Student: The target is bacteriohemerythrin, and its helical site mixes aromatic and aliphatic side chains with charged ones. How does a binder cover the greasy parts while satisfying the charges?

Target sequence: MQRGSLKIEWDESLMTGNRIIDLQHKYLIDIINELAEAIEAGTAGSVISKIINLLKYYTLWHFEREEQCMERYKCPMAEQNKSAHGKFIETFESFQEEYRQSGGTEDIAMRMYTELTDWLVKHIKKIDMGIEPCIHSYESSKNGND

Starting minibinder: QEREMSEDEQFFIEFFKRQMYEMFEEARKSSPDYEEELEEAIEQFREFMEFMAKFFEDERRNQ

Backbone model:
Amino acid sequence: MQRGSLKIEWDESLMTGNRIIDLQHKYLIDIINELAEAIEAGTAGSVISKIINLLKYYTLWHFEREEQCMERYKCPMAEQNKSAHGKFIETFESFQEEYRQSGGTEDIAMRMYTELTDWLVKHIKKIDMGIEPCIHSYESSKNGND
Amino acid sequence: QEREMSEDEQFFIEFFKRQMYEMFEEARKSSPDYEEELEEAIEQFREFMEFMAKFFEDERRNQ
């Protein structure tokens, strides 16, 4: 479907309160919106492939930083987060391969956009919102020295 | 040793330059910590670029 609001608006409902994580999430949303804009414009498949690659590499990096943060602060959701990240990457790579094998069809790019968007918003609100409380709890226990 | 920049890497750099410029213009007008925010964003971008460089090096080695 090529009409209506494809773009995600980044707003305070997506803010975790962690400045670094929120910056990275904003860039992820910017990349996803670039993908949506390129699909709506009927942009060449080679350009769409570049945006998909950008999204892949930035996501991999972001996941690595997020996992390291949760490990450093001993966050209770760390394993759940790592598992969710792994499943997302498997899904992403499956879509990317399907897109490549199809010769870059708009239908597959649209499905990829939709699935990635839905996943990202839910993941931020369900798991990533726990990062800042986790860090605060860890630092409070360290200061308590008990 | 890694001196070639792929078309994908060039695309990534241009994309982030646009996004950072827009973000910094807004921060400059509305944030008393503008310079610190700029420094953080530049460091995050540098770390991402280092990640990409290592990722491509590892892929070549796994050939």

Tutor: This one uses two helices, setting phenylalanines against the target's L54, Y57, Y58 and W61, with polar residues around them. All structures and binding changes here are computed, with nothing measured.

Student: Take the binder swaps F12->L/E40->P/F56->L. F12 lies against the target's N53, L54 and Y57, E40 pairs with its R19, and F56 touches its Y57.

Tutor: Predicted affinity falls sharply, and no reliable pose emerges. Proline may disrupt the second helix while the leucines cover less surface, but the effects can't be separated.

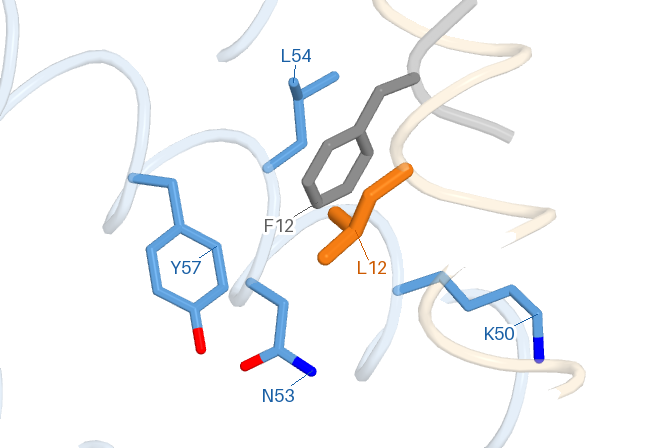
F12->L overlaid on the earlier pose near target N53, L54 and Y57, with old side chains gray, new ones orange and target residues blue, as in all close-ups. Throughout, dashed lines are the polar contacts of just the one model drawn; only those that persist from model to model count as bonds in the text.

Student: What about F15->N/Q44->I/F48->M? F15 covers the target's D30, I31, E34 and L54; Q44 hydrogen-bonds to its Q24; F48 nestles among its L54, Y57, Y58 and W61.

Tutor: This candidate is expected to be a much weaker binder, and its placement is uncertain. Giving up two rings and a hydrogen bond together is probably too costly.

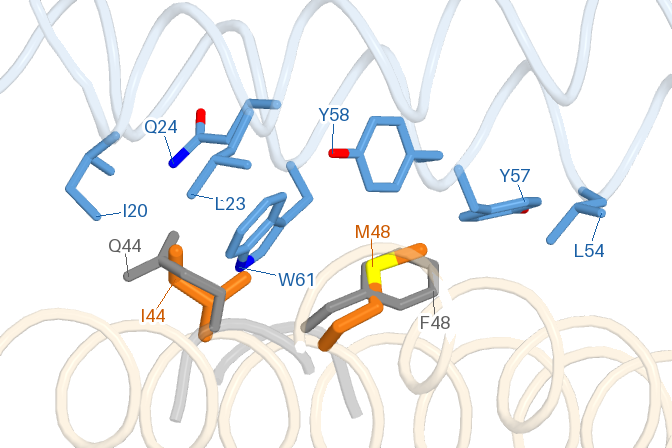
Q44->I and F48->M with target Q24, L54, Y57, Y58 and W61.

Student: And M23->K/E36->L? M23 only grazes the target's L23 and Y27, and E36 its R19.

Tutor: Predicted affinity rises, making this the incumbent, the design that further swaps build on. K23 lies along target Y27 and forms a salt bridge with D30, while binder M20 and A41 also settle against Y27. L36 remains marginal, so lysine, with its greasy stem and charged tip, is the likelier contributor.

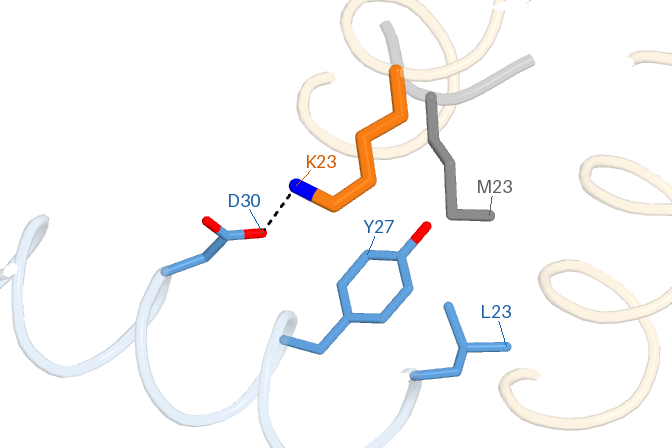
M23->K with target L23, Y27 and D30.

Student: Next is M20->L/E37->D/F55->L. M20 rests on target Y27, F55 on Y57, and E37 has no stable partner.

Tutor: A weaker binder is expected, so the incumbent stays. L55 still meets Y57 and D37 brushes target R19, but L20 hardly reaches Y27, and binder A41 loses it. Poorer coverage of that tyrosine may be responsible.

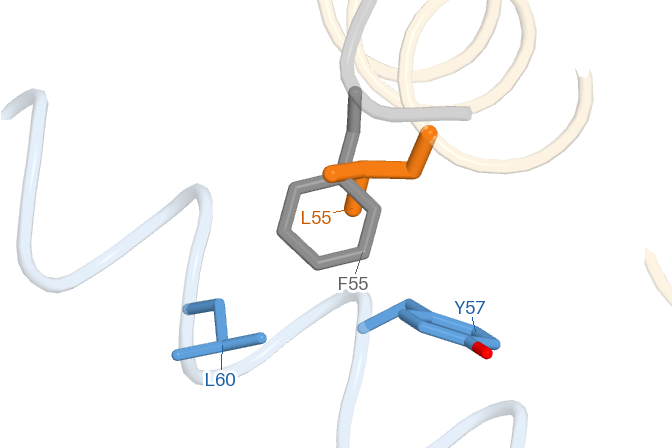
F55->L with target Y57 and L60.

Student: How does E40->D/F56->G fare, changing the partner of target R19 and a ring on target Y57?

Tutor: Predicted affinity holds about level, and the incumbent remains. D40 keeps the salt bridge and touches target I20, while G56 makes no lasting contact. The ring at 56 seems dispensable.

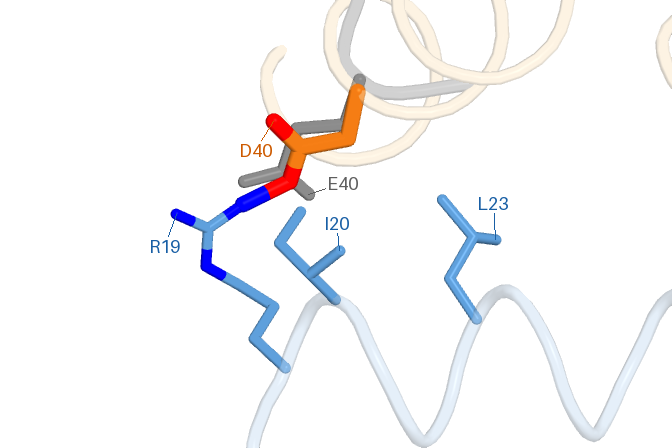
E40->D with target R19, I20 and L23.

Student: Consider F16->M/K23->T. F16 contacts the target's Y27, L54 and Y58, and K23 its Y27 and D30.

Tutor: Here predicted affinity falls. M16 keeps both tyrosines but misses L54; T23 hydrogen-bonds to Y27 but gives up the salt bridge. Either loss could matter.

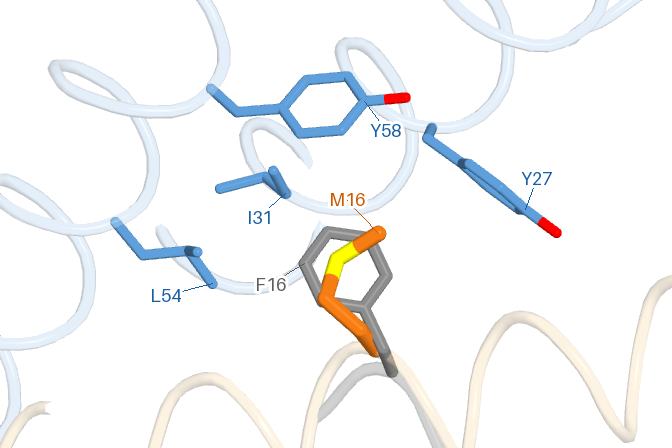
F16->M with target Y27, I31, L54 and Y58.

Student: Then F11->A/F15->W/E47->N? F11 sits on the target's K50 and I51, F15 spans D30, I31, E34 and L54, and E47 touches W61 and pairs with R65.

Tutor: Predicted affinity drops steeply, with no trustworthy pose. Alanine may leave a gap, tryptophan may crowd its neighbours, and asparagine lacks the charge for R65.

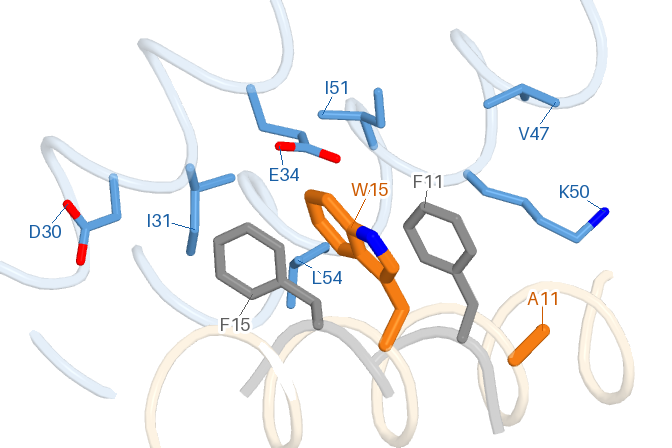
F15->W and F11->A overlaid on the earlier pose near target I31, E34, K50, I51 and L54.

Student: What of F48->L/M52->V? F48 reaches the target's L54, Y57, Y58 and W61, and M52 its Y57.

Tutor: That is expected to be a far weaker binder. L48 retains only Y58 and W61, V52 loses steady contact, and binder M20 and A41 come off target Y27. The shorter side chains apparently underfill the centre.

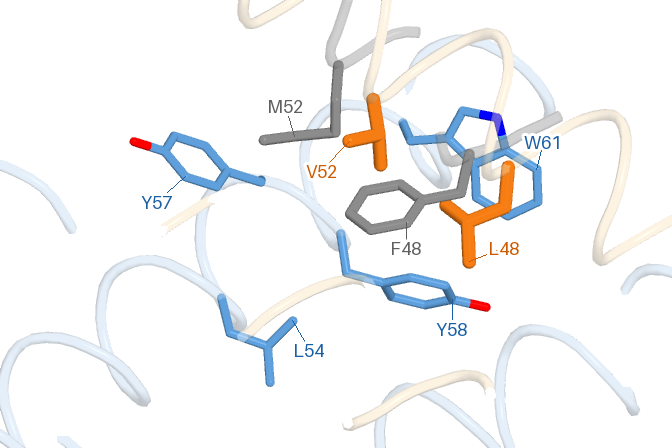
F48->L and M52->V with target L54, Y57, Y58 and W61.

Student: Suppose the same central swap comes as E40->W/F48->L, also replacing the salt bridge to target R19.

Tutor: Predicted affinity falls, though less steeply. W40 lies against target R19 and I20, while L48 again misses L54 and Y57. The repeated loss suggests that 48 needs the ring's reach, although neither candidate changes it alone.

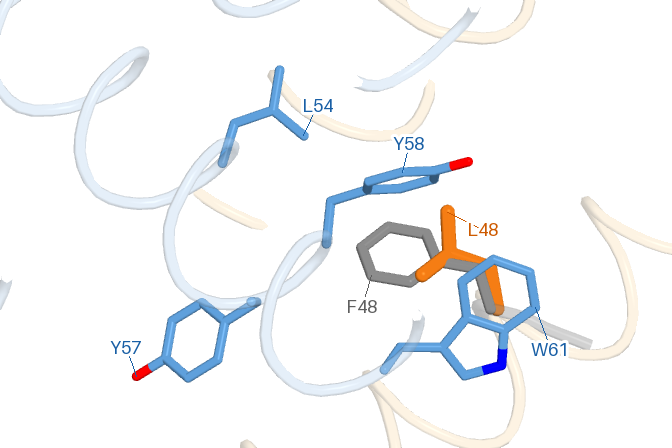
F48->L with target L54, Y57, Y58 and W61.

Student: And E37->Y/Q44->H? E37 has no regular contact; Q44 hydrogen-bonds to target Q24 and leans on W61.

Tutor: A much weaker binder is expected. Y37 gains target L23, and H44 touches L23, Q24 and W61 and hydrogen-bonds to Y58. The hydrogen bond to Q24 disappears, as does binder M20's contact with Y27, but the contacts don't readily explain so large a fall.

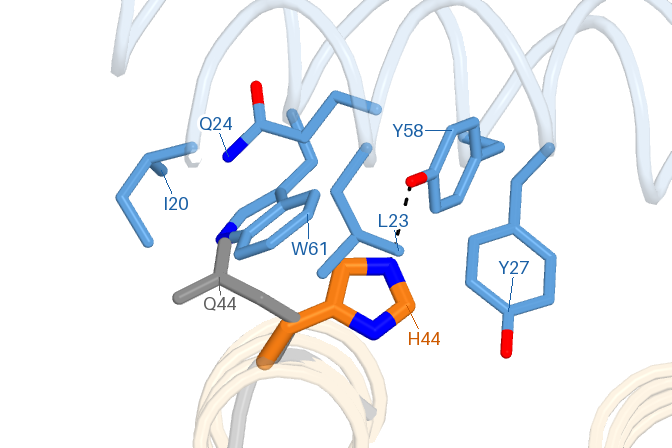
Q44->H with target L23, Q24, Y58 and W61.

Student: E7->R/E40->N replaces the acids paired with target K50 and R19. What follows?

Tutor: Predicted affinity is essentially unchanged, so the incumbent stands. R7 scarcely reaches K50, and N40 rests on target I20. Both bridges go, perhaps cheaply because water competes for charges at an interface's rim.

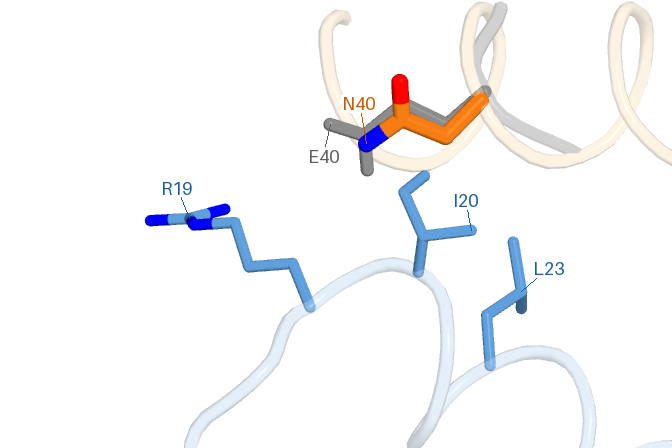
E40->N with target R19, I20 and L23.

Student: Now F11->R/F51->M. F11 covers the target's K50 and I51, and F51 its L60, W61 and E64.

Tutor: Predicted affinity falls a long way, and no dependable pose is found. Arginine would bring positive charge beside K50, and methionine lacks a flat face for W61; either might be the cause.

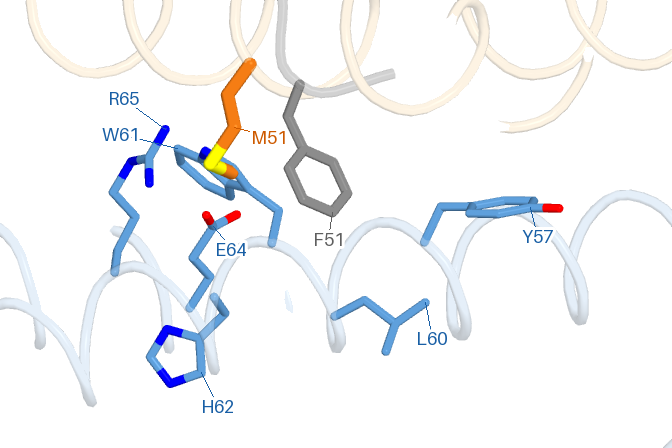
F51->M overlaid on the earlier pose near target L60, W61 and E64.

Student: What about Q19->K/F51->W? Q19 lies on the target's Y27 and D30, and F51 on that same L60, W61 and E64 patch.

Tutor: This is expected to be a stronger binder and becomes the incumbent. K19 keeps Y27 and D30. W51 extends to Y57, retains L60 and W61, and hydrogen-bonds to E64. Indole's broad face and NH plausibly suit a greasy patch bordered by an acid, though lysine near D30 may help too.

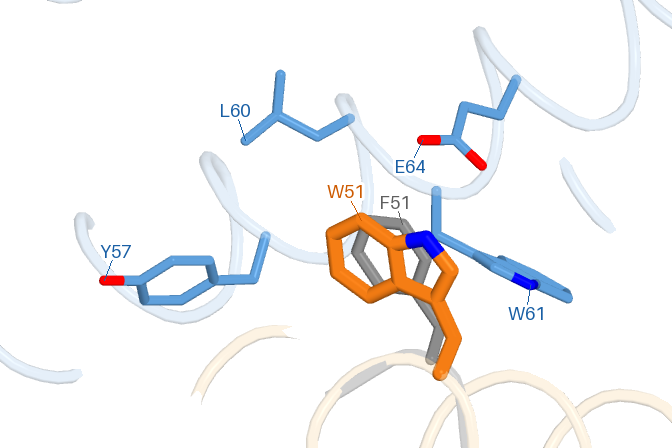
F51->W with target Y57, L60, W61 and E64.

Student: How about M20->V/E59->Q? M20 touches target Y27, while E59 has no steady partner.

Tutor: Predicted affinity falls. Q59 is likewise unengaged, and V20 only skims Y27, so weakened packing there is the likelier explanation.

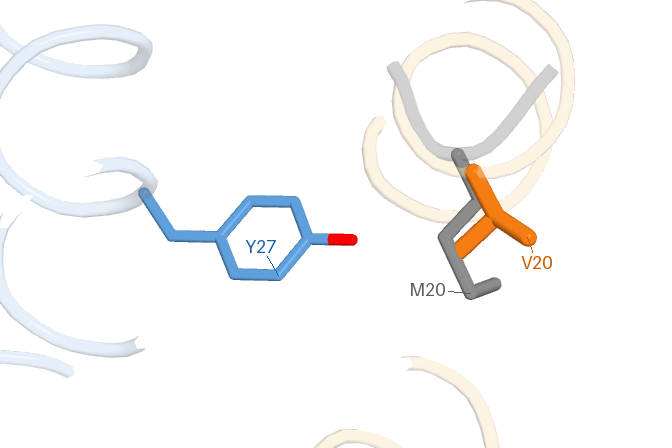
M20->V with target Y27.

Student: And A41->S/F48->P? A41 sits against target Y27, and F48 among L54, Y57, Y58 and W61.

Tutor: Expect a far weaker binder. S41 hydrogen-bonds to Y27, but P48 misses L54 and Y57, and binder F16 and K19 lose Y27. Proline probably both empties the centre and distorts the helix.

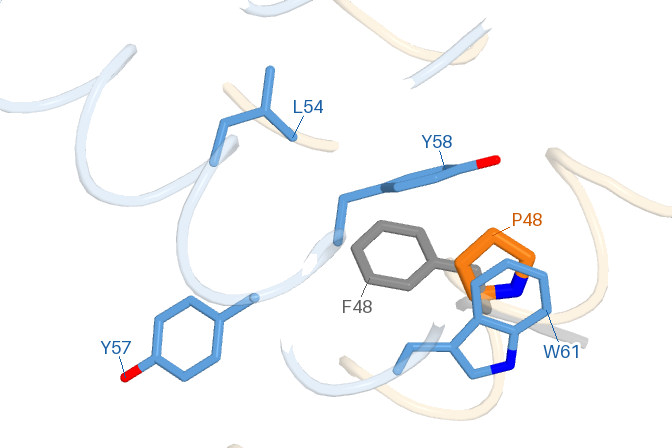
F48->P with target L54, Y57, Y58 and W61.

Student: What happens with K19->R/M20->I/F56->K? K19 touches the target's Y27 and D30, M20 its Y27, and F56 its Y57.

Tutor: Predicted affinity rises, giving a new incumbent. Binder R19 keeps its contacts and adds a salt bridge to target E34. Binder I20 holds Y27, K56 lies along Y57, and F55 gains L60. Arginine's reach is an appealing explanation, but the swaps share the result.

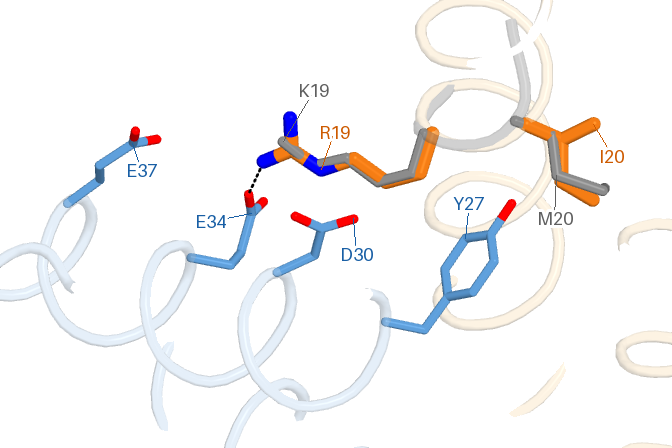
K19->R and M20->I with target Y27, D30, E34 and E37.

Student: Which design comes out best overall?

Tutor: That last candidate, which carries Q19->R/M20->I/M23->K/E36->L/F51->W/F56->K relative to the start. It is expected to be a much stronger binder than the starting design, and its interface is predicted with confidence.

Final sequence: QEREMSEDEQFFIEFFKRRIYEKFEEARKSSPDYELELEEAIEQFREFMEWMAKFKEDERRNQ

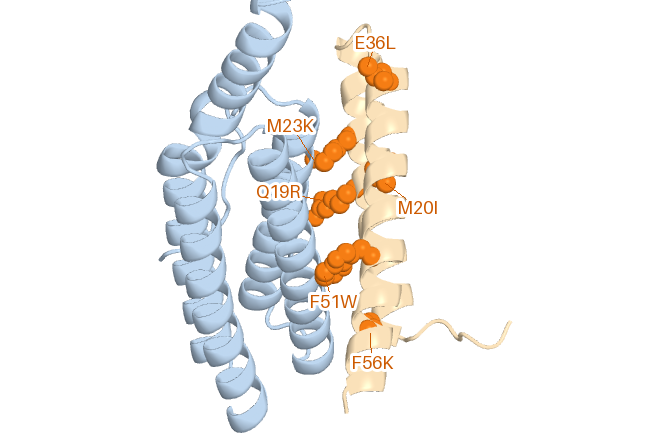
The final complex, with the target pale blue, the binder pale orange and side chains differing from the start as orange spheres.

Student: So what does this target want?

Tutor: The predictions favor an aromatic core: binder F11, F12, F15, F16 and F48 over the target's I31, I51, L54, Y57 and Y58, with W51 covering W61 and hydrogen-bonding to E64. They favor long positive side chains at binder 19 and 23, facing the target's Y27, D30 and E34, and glutamine at 44 for its Q24. At binder 20, isoleucine or methionine keeps hold of Y27, whereas leucine and valine barely do.

Binder positions 7, 40 and 56 look more tolerant. The predictions argue against shrinking the core rings, putting proline in the helices or adding bulk indiscriminately. Since every candidate combines swaps, each single-position preference remains an inference.